# Shaping a nanobody against GTP cyclohydrolase I

The target is GTP cyclohydrolase I from Myxococcota, possibly a single domain of it: MTRRPADLDRATRAVEDFLDALGVPVSSDPELSETGRRVAEAFASDLLEGYALDPAVILGEATSSSASGLVVVTGIATTAMCPHHLLPASGVVHVGYLPGEKVVGLGAIARLVDCFARRLILQEDLGQRVVDALVAHLGARGAGAVVDLVPTCMTARGGRRHGSRAVTTAYAGVMAADASARQELLAAIAVAGGADGGAGGR

The starting nanobody, numbered sequentially rather than by an antibody scheme: QVQLVEYGGGSVQAGGYLRLSCVASGSDFESYIMGWYRQAPGKERELVASILYPDATYYADSVKGRFTISRDNAKNTVYLQMNSLKPEDTAVYYCAALYLRDLSLRYWGQGTQVTVSS

Predicted structure:
Amino acid sequence: MTRRPADLDRATRAVEDFLDALGVPVSSDPELSETGRRVAEAFASDLLEGYALDPAVILGEATSSSASGLVVVTGIATTAMCPHHLLPASGVVHVGYLPGEKVVGLGAIARLVDCFARRLILQEDLGQRVVDALVAHLGARGAGAVVDLVPTCMTARGGRRHGSRAVTTAYAGVMAADASARQELLAAIAVAGGADGGAGGR
Amino acid sequence: QVQLVEYGGGSVQAGGYLRLSCVASGSDFESYIMGWYRQAPGKERELVASILYPDATYYADSVKGRFTISRDNAKNTVYLQMNSLKPEDTAVYYCAALYLRDLSLRYWGQGTQVTVSS
């Protein structure tokens, strides 16, 4: 379900009111005169655009295929918005799926990741929604994701915890049930990294 | 950038065991897939085991059930427990680190010799 269109004028005023309430001189500092508008535009058209996107439509561009081997798309540059403080987390997502009757292009996988990342979302939920959508909307027999984001709230606010840049994994379908399928994904990601002469058999 | 140093190689009789360790320097250890490779004389280097999490591991068929990979993120260390060793396990064993945020970045240790006599 897509959201209603953004009201950018209202969003602009809300940001200006927010900053003013915090004592930021938005009305008197010329370098801050466009901050409210720029924030509203960046959030609506980029950082939160995922609420306007439909994963079923993105995956609906699939084509019939007899392929049965693991499809892997690695190194998808990704920015997600943390719901705790509205700060970004940036890094990479690696995705693999075992096709059913259909496959999609590599760009559709990247757009699917952006669809869920460009929301107020936690890293583990991002991965799970991607793999669930591949099973539900593409008909994949199984899917897996490895998500490695660096949250700005841990670096910008000075807070540090063990595992502050945790890597998370998510699985659906046969990959959730079968450790051998998960191991195949891990090996494929390692091969995509340009293994030495022994790995990958090439 | 990561530097890797292996420990624990040596000579053992068939049926014996060894435990290799690899200490990584640098930051972001948790963002690496850690692995052990081996290279026997005249053969190509092969992946033996790799690990991202304790439940996200890979083993070559030739070592399943005999070798166990593990990691301790607090110590920046990865281990390979090698049980029921066979003469065909004789090789130089290399620690490797593959960076999840840039899969073109793979780092290697200098290697440690494992020799299994019959």
């Amino acid at each position: 379900m897509t959201r209603r269109p953004a009201d950018l004028d209202r969003a602009t005023r809300a940001v200006e009111d927010f900053l003013d309430a915090l004592g930021v001189p938005v009305s008197s500092d010329p370098e801050l005169s466009e901050t409210g508008r720029r924030v509203a535009e960046a959030f609506a058209s980029d950082l939160l655009e995922g609420y306007a996107l439909d994963p079923a439509v993105i995956l609906g561009e699939a084509t019939s295929s007899s392929a049965s081997g693991l499809v892997v798309v690695t190194g998808i540059a990704t920015t997600a918005m943390c719901p705790h403080h509205l700060l970004p987390a940036s890094g990479v997502v690696h995705v693999g799926y075992l096709p059913g009757e259909k496959v999609v292009g590599l760009g559709a996988i990247a757009r699917l990741v952006d669809c869920f990342a460009r929301r107020l979302i936690l890293q583990e939920d991002l991965g799970q929604r991607v793999v669930d959508a591949l099973v539900a909307h593409l008909g994949a027999r199984g899917a897996g994701a490895v998500v490695d984001l660096v949250p700005t709230c841990m670096t910008a606010r000075g807070g540090r915890r063990h595992g502050s840049r945790a890597v998370t994994t998510a699985y659906a379908g046969v990959m959730a049930a079968d450790a051998s399928a998960r191991q195949e994904l891990l090996a494929a990601i390692a091969v995509a990294g340009g293994a030495d002469g022994g790995a990958g058999g090439r | 950038q990561v530097q890797l140093v292996e420990y624990g190689g040596g000579s053992v009789q068939a049926g014996g065991y060894l435990r290799l360790s690899c200490v990584a320097s640098g930051s972001d250890f948790e963002s690496y897939i850690m692995g052990w490779y081996r290279q026997a004389p005249g053969k190509e280097r092969e992946l033996v085991a790799s690990i991202l999490y304790p439940d996200a591991t890979y083993y070559a068929d030739s070592v399943k059930g005999r070798f166990t990979i593990s990691r301790d993120n607090a110590k920046n260390t990865v281990y390979l427990q090698m049980n029921s060793l066979k003469p065909e396990d004789t090789a130089v064993y290399y620690c490797a680190a593959l960076y999840l945020r840039d899969l073109s970045l793979r780092y290697w240790g200098q290697g440690t010799q494992v020799t299994v006599s019959s």

All structures and changes in binding described here are computed predictions, not laboratory measurements.

## CDR2 and CDR3 along the target helix

The first mutant is Ala56Val, in CDR2, where alanine only grazes the target's helical Leu186. Binding is expected to stay about the same, so the starting design remains the template, the best design so far. Valine packs on Leu186, but the binder's Tyr53 loses its packing on target Val167 and Thr168, perhaps cancelling the gain.

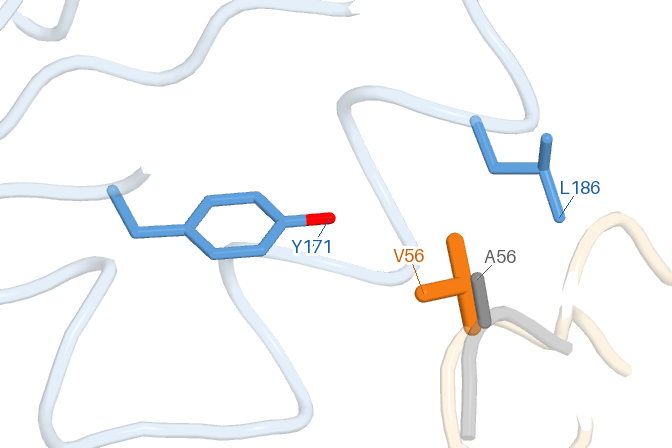
Ala56Val beside target Tyr171 and Leu186, with the old side chain gray, the new one orange and target residues blue. The close-ups each come from a single predicted structure, whose polar contacts are dashed; the text goes by what most predictions agree on, which may be fewer bonds.

Leu98Phe changes a CDR3 residue resting on Ala190 of the same target helix. It is expected to hurt and is dropped. Phenylalanine hardly reaches Ala190, although the binder's Tyr58 picks up target Gln183. A rigid ring may fit here less well than a smaller side chain.

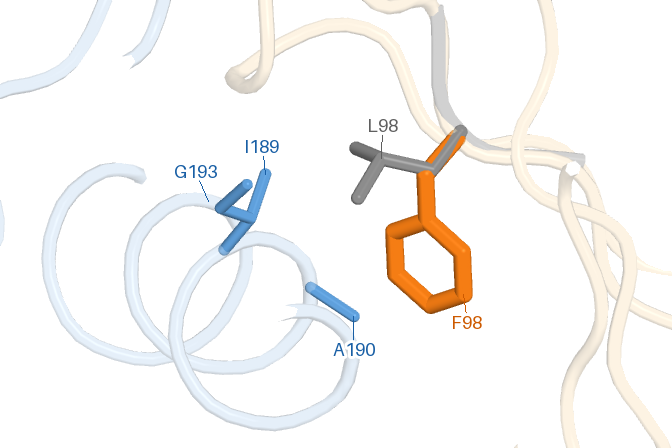
Leu98Phe near target Ile189, Ala190 and Gly193.

## The loops over the target strands

Asp28Pro+Leu52Phe+Tyr53Leu+Leu100Glu alters all three CDRs. In CDR1, Asp28 forms a salt bridge with target Arg165. Leu52 and Leu100 both pack on target Val146 and Val167, and Leu100's backbone hydrogen-bonds to target His94. Tyr53 lies along the target's Val167 to Thr169, hydrogen-bonding to its backbone.

The set is expected to hurt badly and is discarded. No reliable binding arrangement emerges. Placing glutamate on a nonpolar patch near the target's acidic Asp148 could be costly, but no single mutation can be blamed.

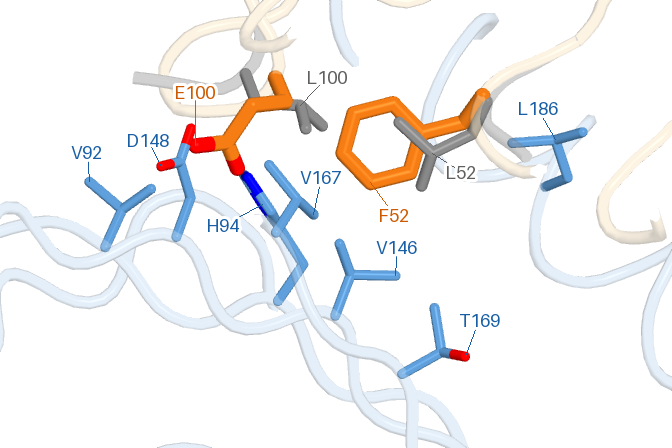
Leu100Glu and Leu52Phe laid onto the template's pose, near target His94, Val146, Asp148 and Val167.

Tyr53Gln+Ala56Thr+Leu100Tyr+Arg106Leu revisits three of these sites and replaces CDR3's Arg106, which hydrogen-bonds to the backbone of target Ala190. Again the mutant is expected to hurt greatly, and the template stands. Its placement is too uncertain to read contacts from. Tyrosine may crowd Leu100's site, though the other mutations could matter as much.

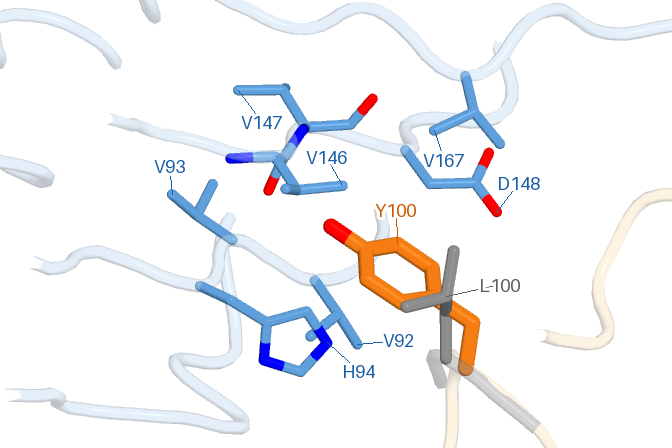
Leu100Tyr among target Val92, His94, Val146, Asp148 and Val167.

## CDR2 beside target Leu186

Ser50Ala removes a hydroxyl from a residue that brushes target Leu186. This is expected to help, and the mutant becomes the template. Alanine itself still makes little contact, but the binder's Leu52 and Tyr58 now pack on Leu186, while Leu52 and Tyr53 loosen their hold on target Val167. Losing a polar group may let CDR2 settle against the nonpolar helix face.

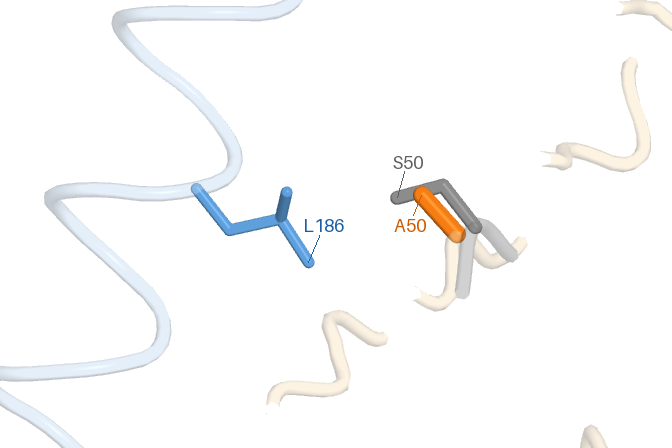
Ser50Ala beside target Leu186.

## The flanks of CDR3 and CDR1

Leu105Lys puts a charge at a CDR3 position with no lasting target contact. No real change is expected, and it is not kept. Lysine finds no steady partner either, which probably explains the indifference.

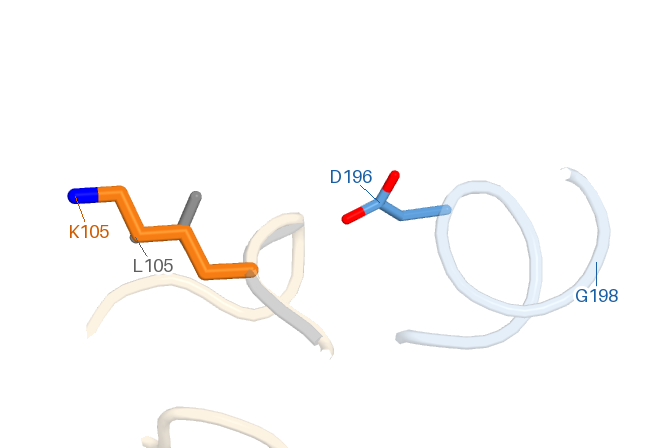
Leu105Lys near target Asp196 and Gly198.

Ser31His replaces a CDR1 serine that hydrogen-bonds to Asp148 on a target strand. The predicted effect is neutral, so serine stays. Histidine keeps that bond, packs on Asp148 and hydrogen-bonds to the backbone of target Gly163 and Arg165. The binder's Asp28 loses its salt bridge, however, which may offset these additions.

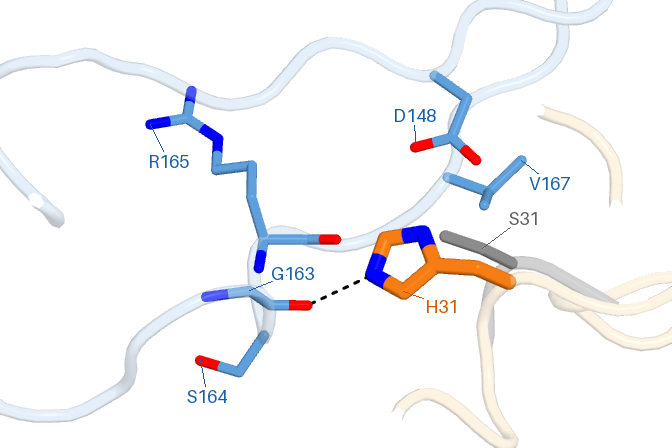
Ser31His with target Asp148, Gly163, Arg165 and Val167.

## Between target strands and helix

Ile33Gly+Leu100Ile+Arg101Trp+Leu105Ser changes the uninvolved Leu105 and three contact residues. CDR1's Ile33 packs on target Leu186 and Ile189, and Leu100 covers target Val146 and Val167. Arg101, in CDR3, touches target Val92 and forms a salt bridge with Asp148, though it lies near the like-charged Arg165.

This combination is expected to hurt severely and is abandoned. The nanobody has no dependable placement. Glycine would strip away packing on the helix, and isoleucine branches differently from leucine, but these possible costs cannot be separated.

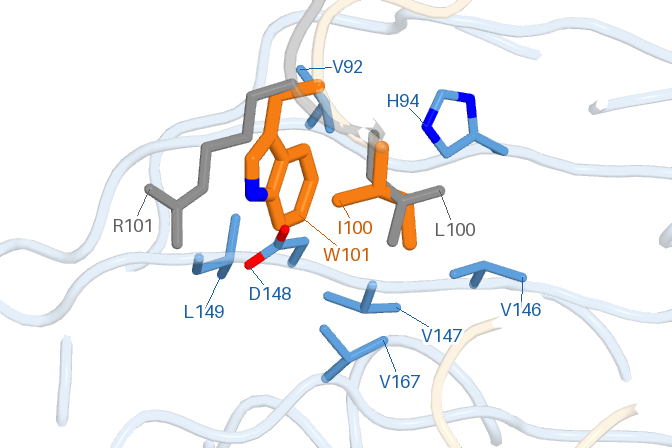
Leu100Ile and Arg101Trp laid onto the template's pose, near target Val92, His94, Val146 and Asp148.

Tyr53Leu now comes alone, on a template whose tyrosine only skims target Val167. The swap is expected to help and joins Ser50Ala in the template. Leucine packs on target Val167, Thr168 and Thr169. The binder's Leu52 returns to Val167 and its Tyr59 backbone hydrogen-bonds to target Gln183, while Leu52 and Tyr58 give up packing on Leu186. A compact nonpolar side chain seems to suit this stretch. Tyr53Leu also belonged to an earlier discarded set, showing how little a group reveals about each member.

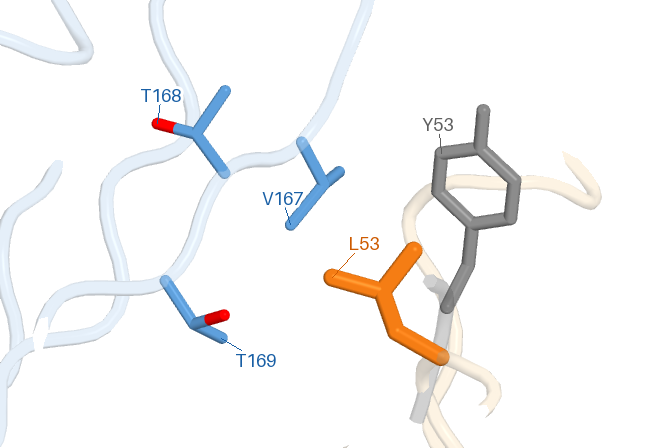
Tyr53Leu against target Val167, Thr168 and Thr169.

## CDR1 at target Asp148

Ser31His returns on the new template, where serine still hydrogen-bonds to target Asp148. Once more it is expected to make little difference and is left out. Histidine preserves the bond and packs on target Asp148, Ala166 and Val167, while the binder's Arg101 gains target Val150. The contacts do not explain the lack of benefit.

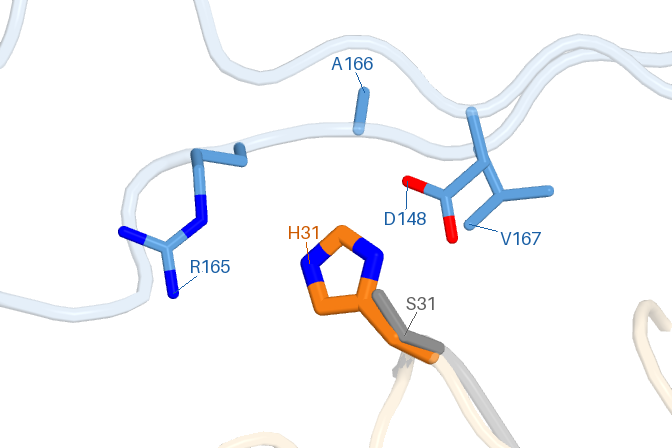
Ser31His with target Asp148, Arg165, Ala166 and Val167.

Ser31Tyr puts a larger ring in place of the same hydrogen-bonding serine. It is expected to hurt, so the template is unchanged. Tyrosine packs on target Asp148, Arg165 and Val167, but hydrogen-bonds to Arg165 instead of Asp148. The binder's Leu53 also loses target Thr169. Serine and histidine both keep the Asp148 bond, suggesting that it matters more than added bulk.

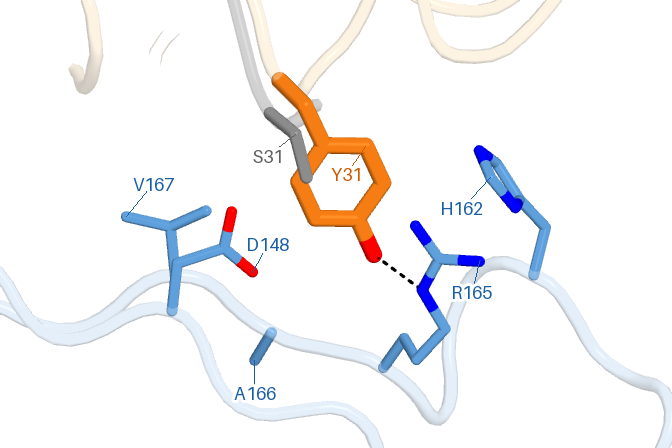
Ser31Tyr with target Asp148, His162, Arg165 and Val167.

## The helix end and its neighbours

Next comes Ser31His+Ala56Val+Leu98Asn+Ser104Gln. Ser31 bonds to target Asp148, and Ala56 lightly touches target Thr169, Tyr171 and Leu186. Leu98 packs on target Ala190, while CDR3's Ser104 grazes the target's loop residue Asp196. Together the mutations are expected to help, and all four enter the template.

His31 keeps the Asp148 bond, Val56 packs on target Thr169 and Leu186, and Gln104 stays marginal. Asn98 retains the packing on Ala190 and hydrogen-bonds to its backbone. The binder's Ile33 and framework Leu47 gain target Ala190 and Ala187 respectively, while Asp28 loses its salt bridge and Leu53 loosens. An amide plausibly suits a helix end, where backbone carbonyls often lack partners. Still, Leu98Asn is never tested alone, and the two previously neutral mutations may contribute in combination.

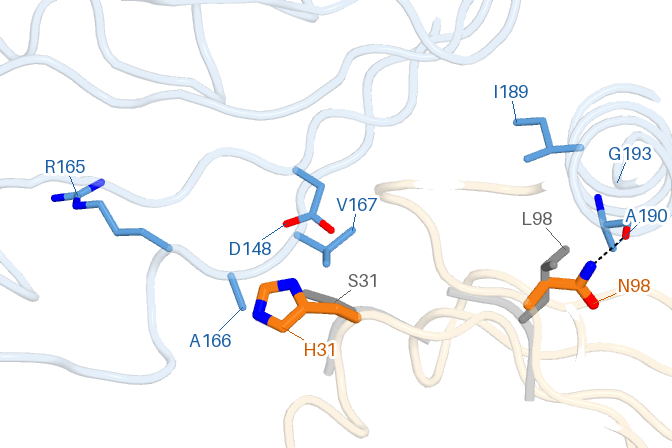
Ser31His and Leu98Asn with target Asp148, Ala166, Ile189 and Ala190.

In Ile33Trp+Leu53Tyr+Thr57Ser+Arg106Met, the replaced Ile33 packs on target Leu186, Ile189 and Ala190. The others now touch lightly: Leu53 at target Val167 and Thr169, CDR2's Thr57 at Gln183 and Leu186, and Arg106 at the helix end and following loop.

The mutant is expected to hurt a great deal and is set aside. Trp33 misses Ile189, and the binder's Leu52 and Leu100 both lose target Val146. Tyr53 engages target Arg165 and Val167, Met106 packs on target Gly193 and Gly194, and the binder's Asp55 pairs with Arg165. Bulkier residues may disturb the central packing more than these outer contacts repay.

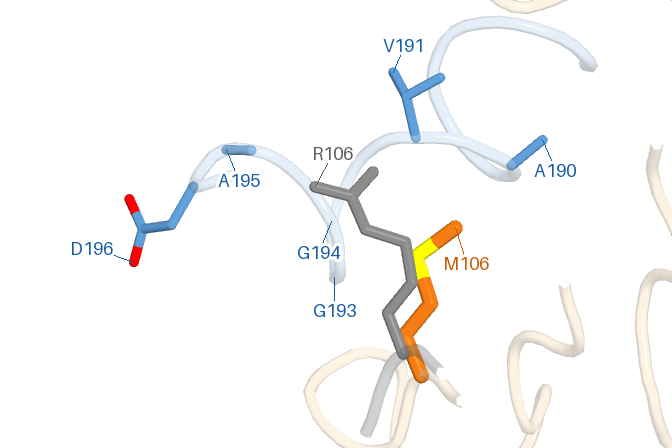
Arg106Met near target Ala190, Gly193, Gly194 and Asp196.

## The charged edge and the loop contacts

Arg101Ile removes a side chain that packs on target Asp148 and Val150 and forms a salt bridge with Asp148. Predicted binding holds about level, and arginine stays. Isoleucine still packs on Asp148, while target Arg165 regains its salt bridge with the binder's Asp28 and hydrogen-bonds to the binder's Tyr99. One polar pairing apparently substitutes for another.

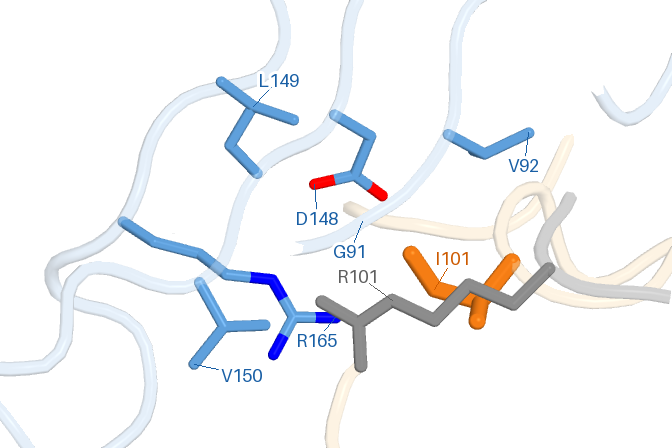
Arg101Ile near target Val92, Asp148, Val150 and Arg165.

Leu53Asn+Tyr58Ser+Arg101Val+Arg106His replaces that same arginine, the lightly touching Leu53 and Arg106, and CDR2's Tyr58, which packs on target Gln183 and Ala187. The set is expected to hurt and is not adopted. Asn53 has no stable contact, and Val101 and His106 make only glancing ones. Ser58 packs on the helix and hydrogen-bonds to the backbone of Gln183, while the binder's Tyr37 and Leu47 reach target Val191. Gains on the helix may fail to cover losses on the strands.

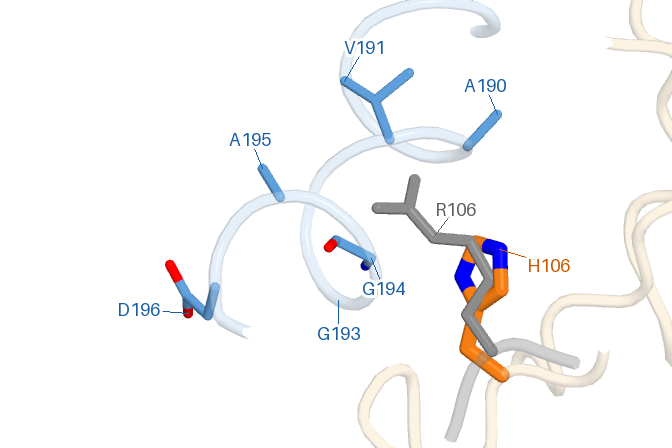
Arg106His near target Ala190, Val191 and Gly194.

## The interface as a whole

The best design carries Ser31His+Ser50Ala+Tyr53Leu+Ala56Val+Leu98Asn+Ser104Gln. It has a confidently modelled interface and is expected to bind far better than the start.

Its sequence is: QVQLVEYGGGSVQAGGYLRLSCVASGSDFEHYIMGWYRQAPGKERELVAAILLPDVTYYADSVKGRFTISRDNAKNTVYLQMNSLKPEDTAVYYCAANYLRDLQLRYWGQGTQVTVSS

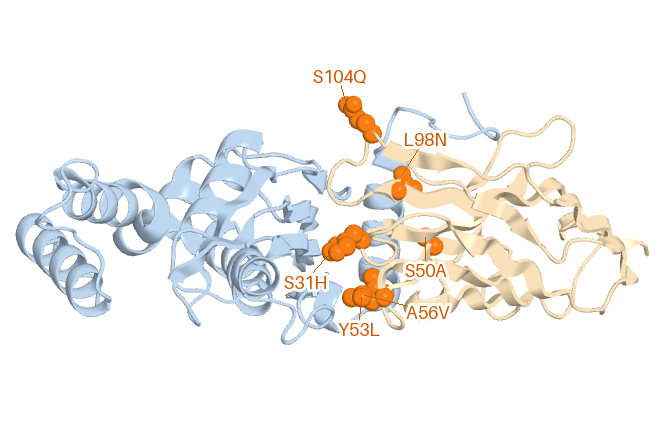
The final complex, target pale blue and binder pale orange, with side chains that differ from the start as orange spheres.

The predictions favor moderately sized nonpolar side chains across the target's strands and helix. Binder Leu52 and Leu100 cover target Val146 and Val167, while binder Leu103 meets target Thr74, His94 and Ile189. Ile33, Leu47, Val56 and Tyr58 line the target helix from Gln183 to Ala190. Alanine is preferred to serine at binder position 50, and, with that alanine present, leucine to tyrosine at 53.

Around this core, the predictions favor well-placed hydrogen bonds: serine or histidine at binder position 31 for target Asp148, and the backbone of Leu100 for target His94. Asn98 at the backbone of target Ala190 is plausible but less firmly established. The salt bridge from binder Arg101 appears replaceable, and position 105 accepts lysine.

The predictions argue against tyrosine at binder position 31 and phenylalanine at 98. They also suggest caution with Ile33 and Leu100, since every mutant altering either is expected to hurt greatly, though always alongside other mutations.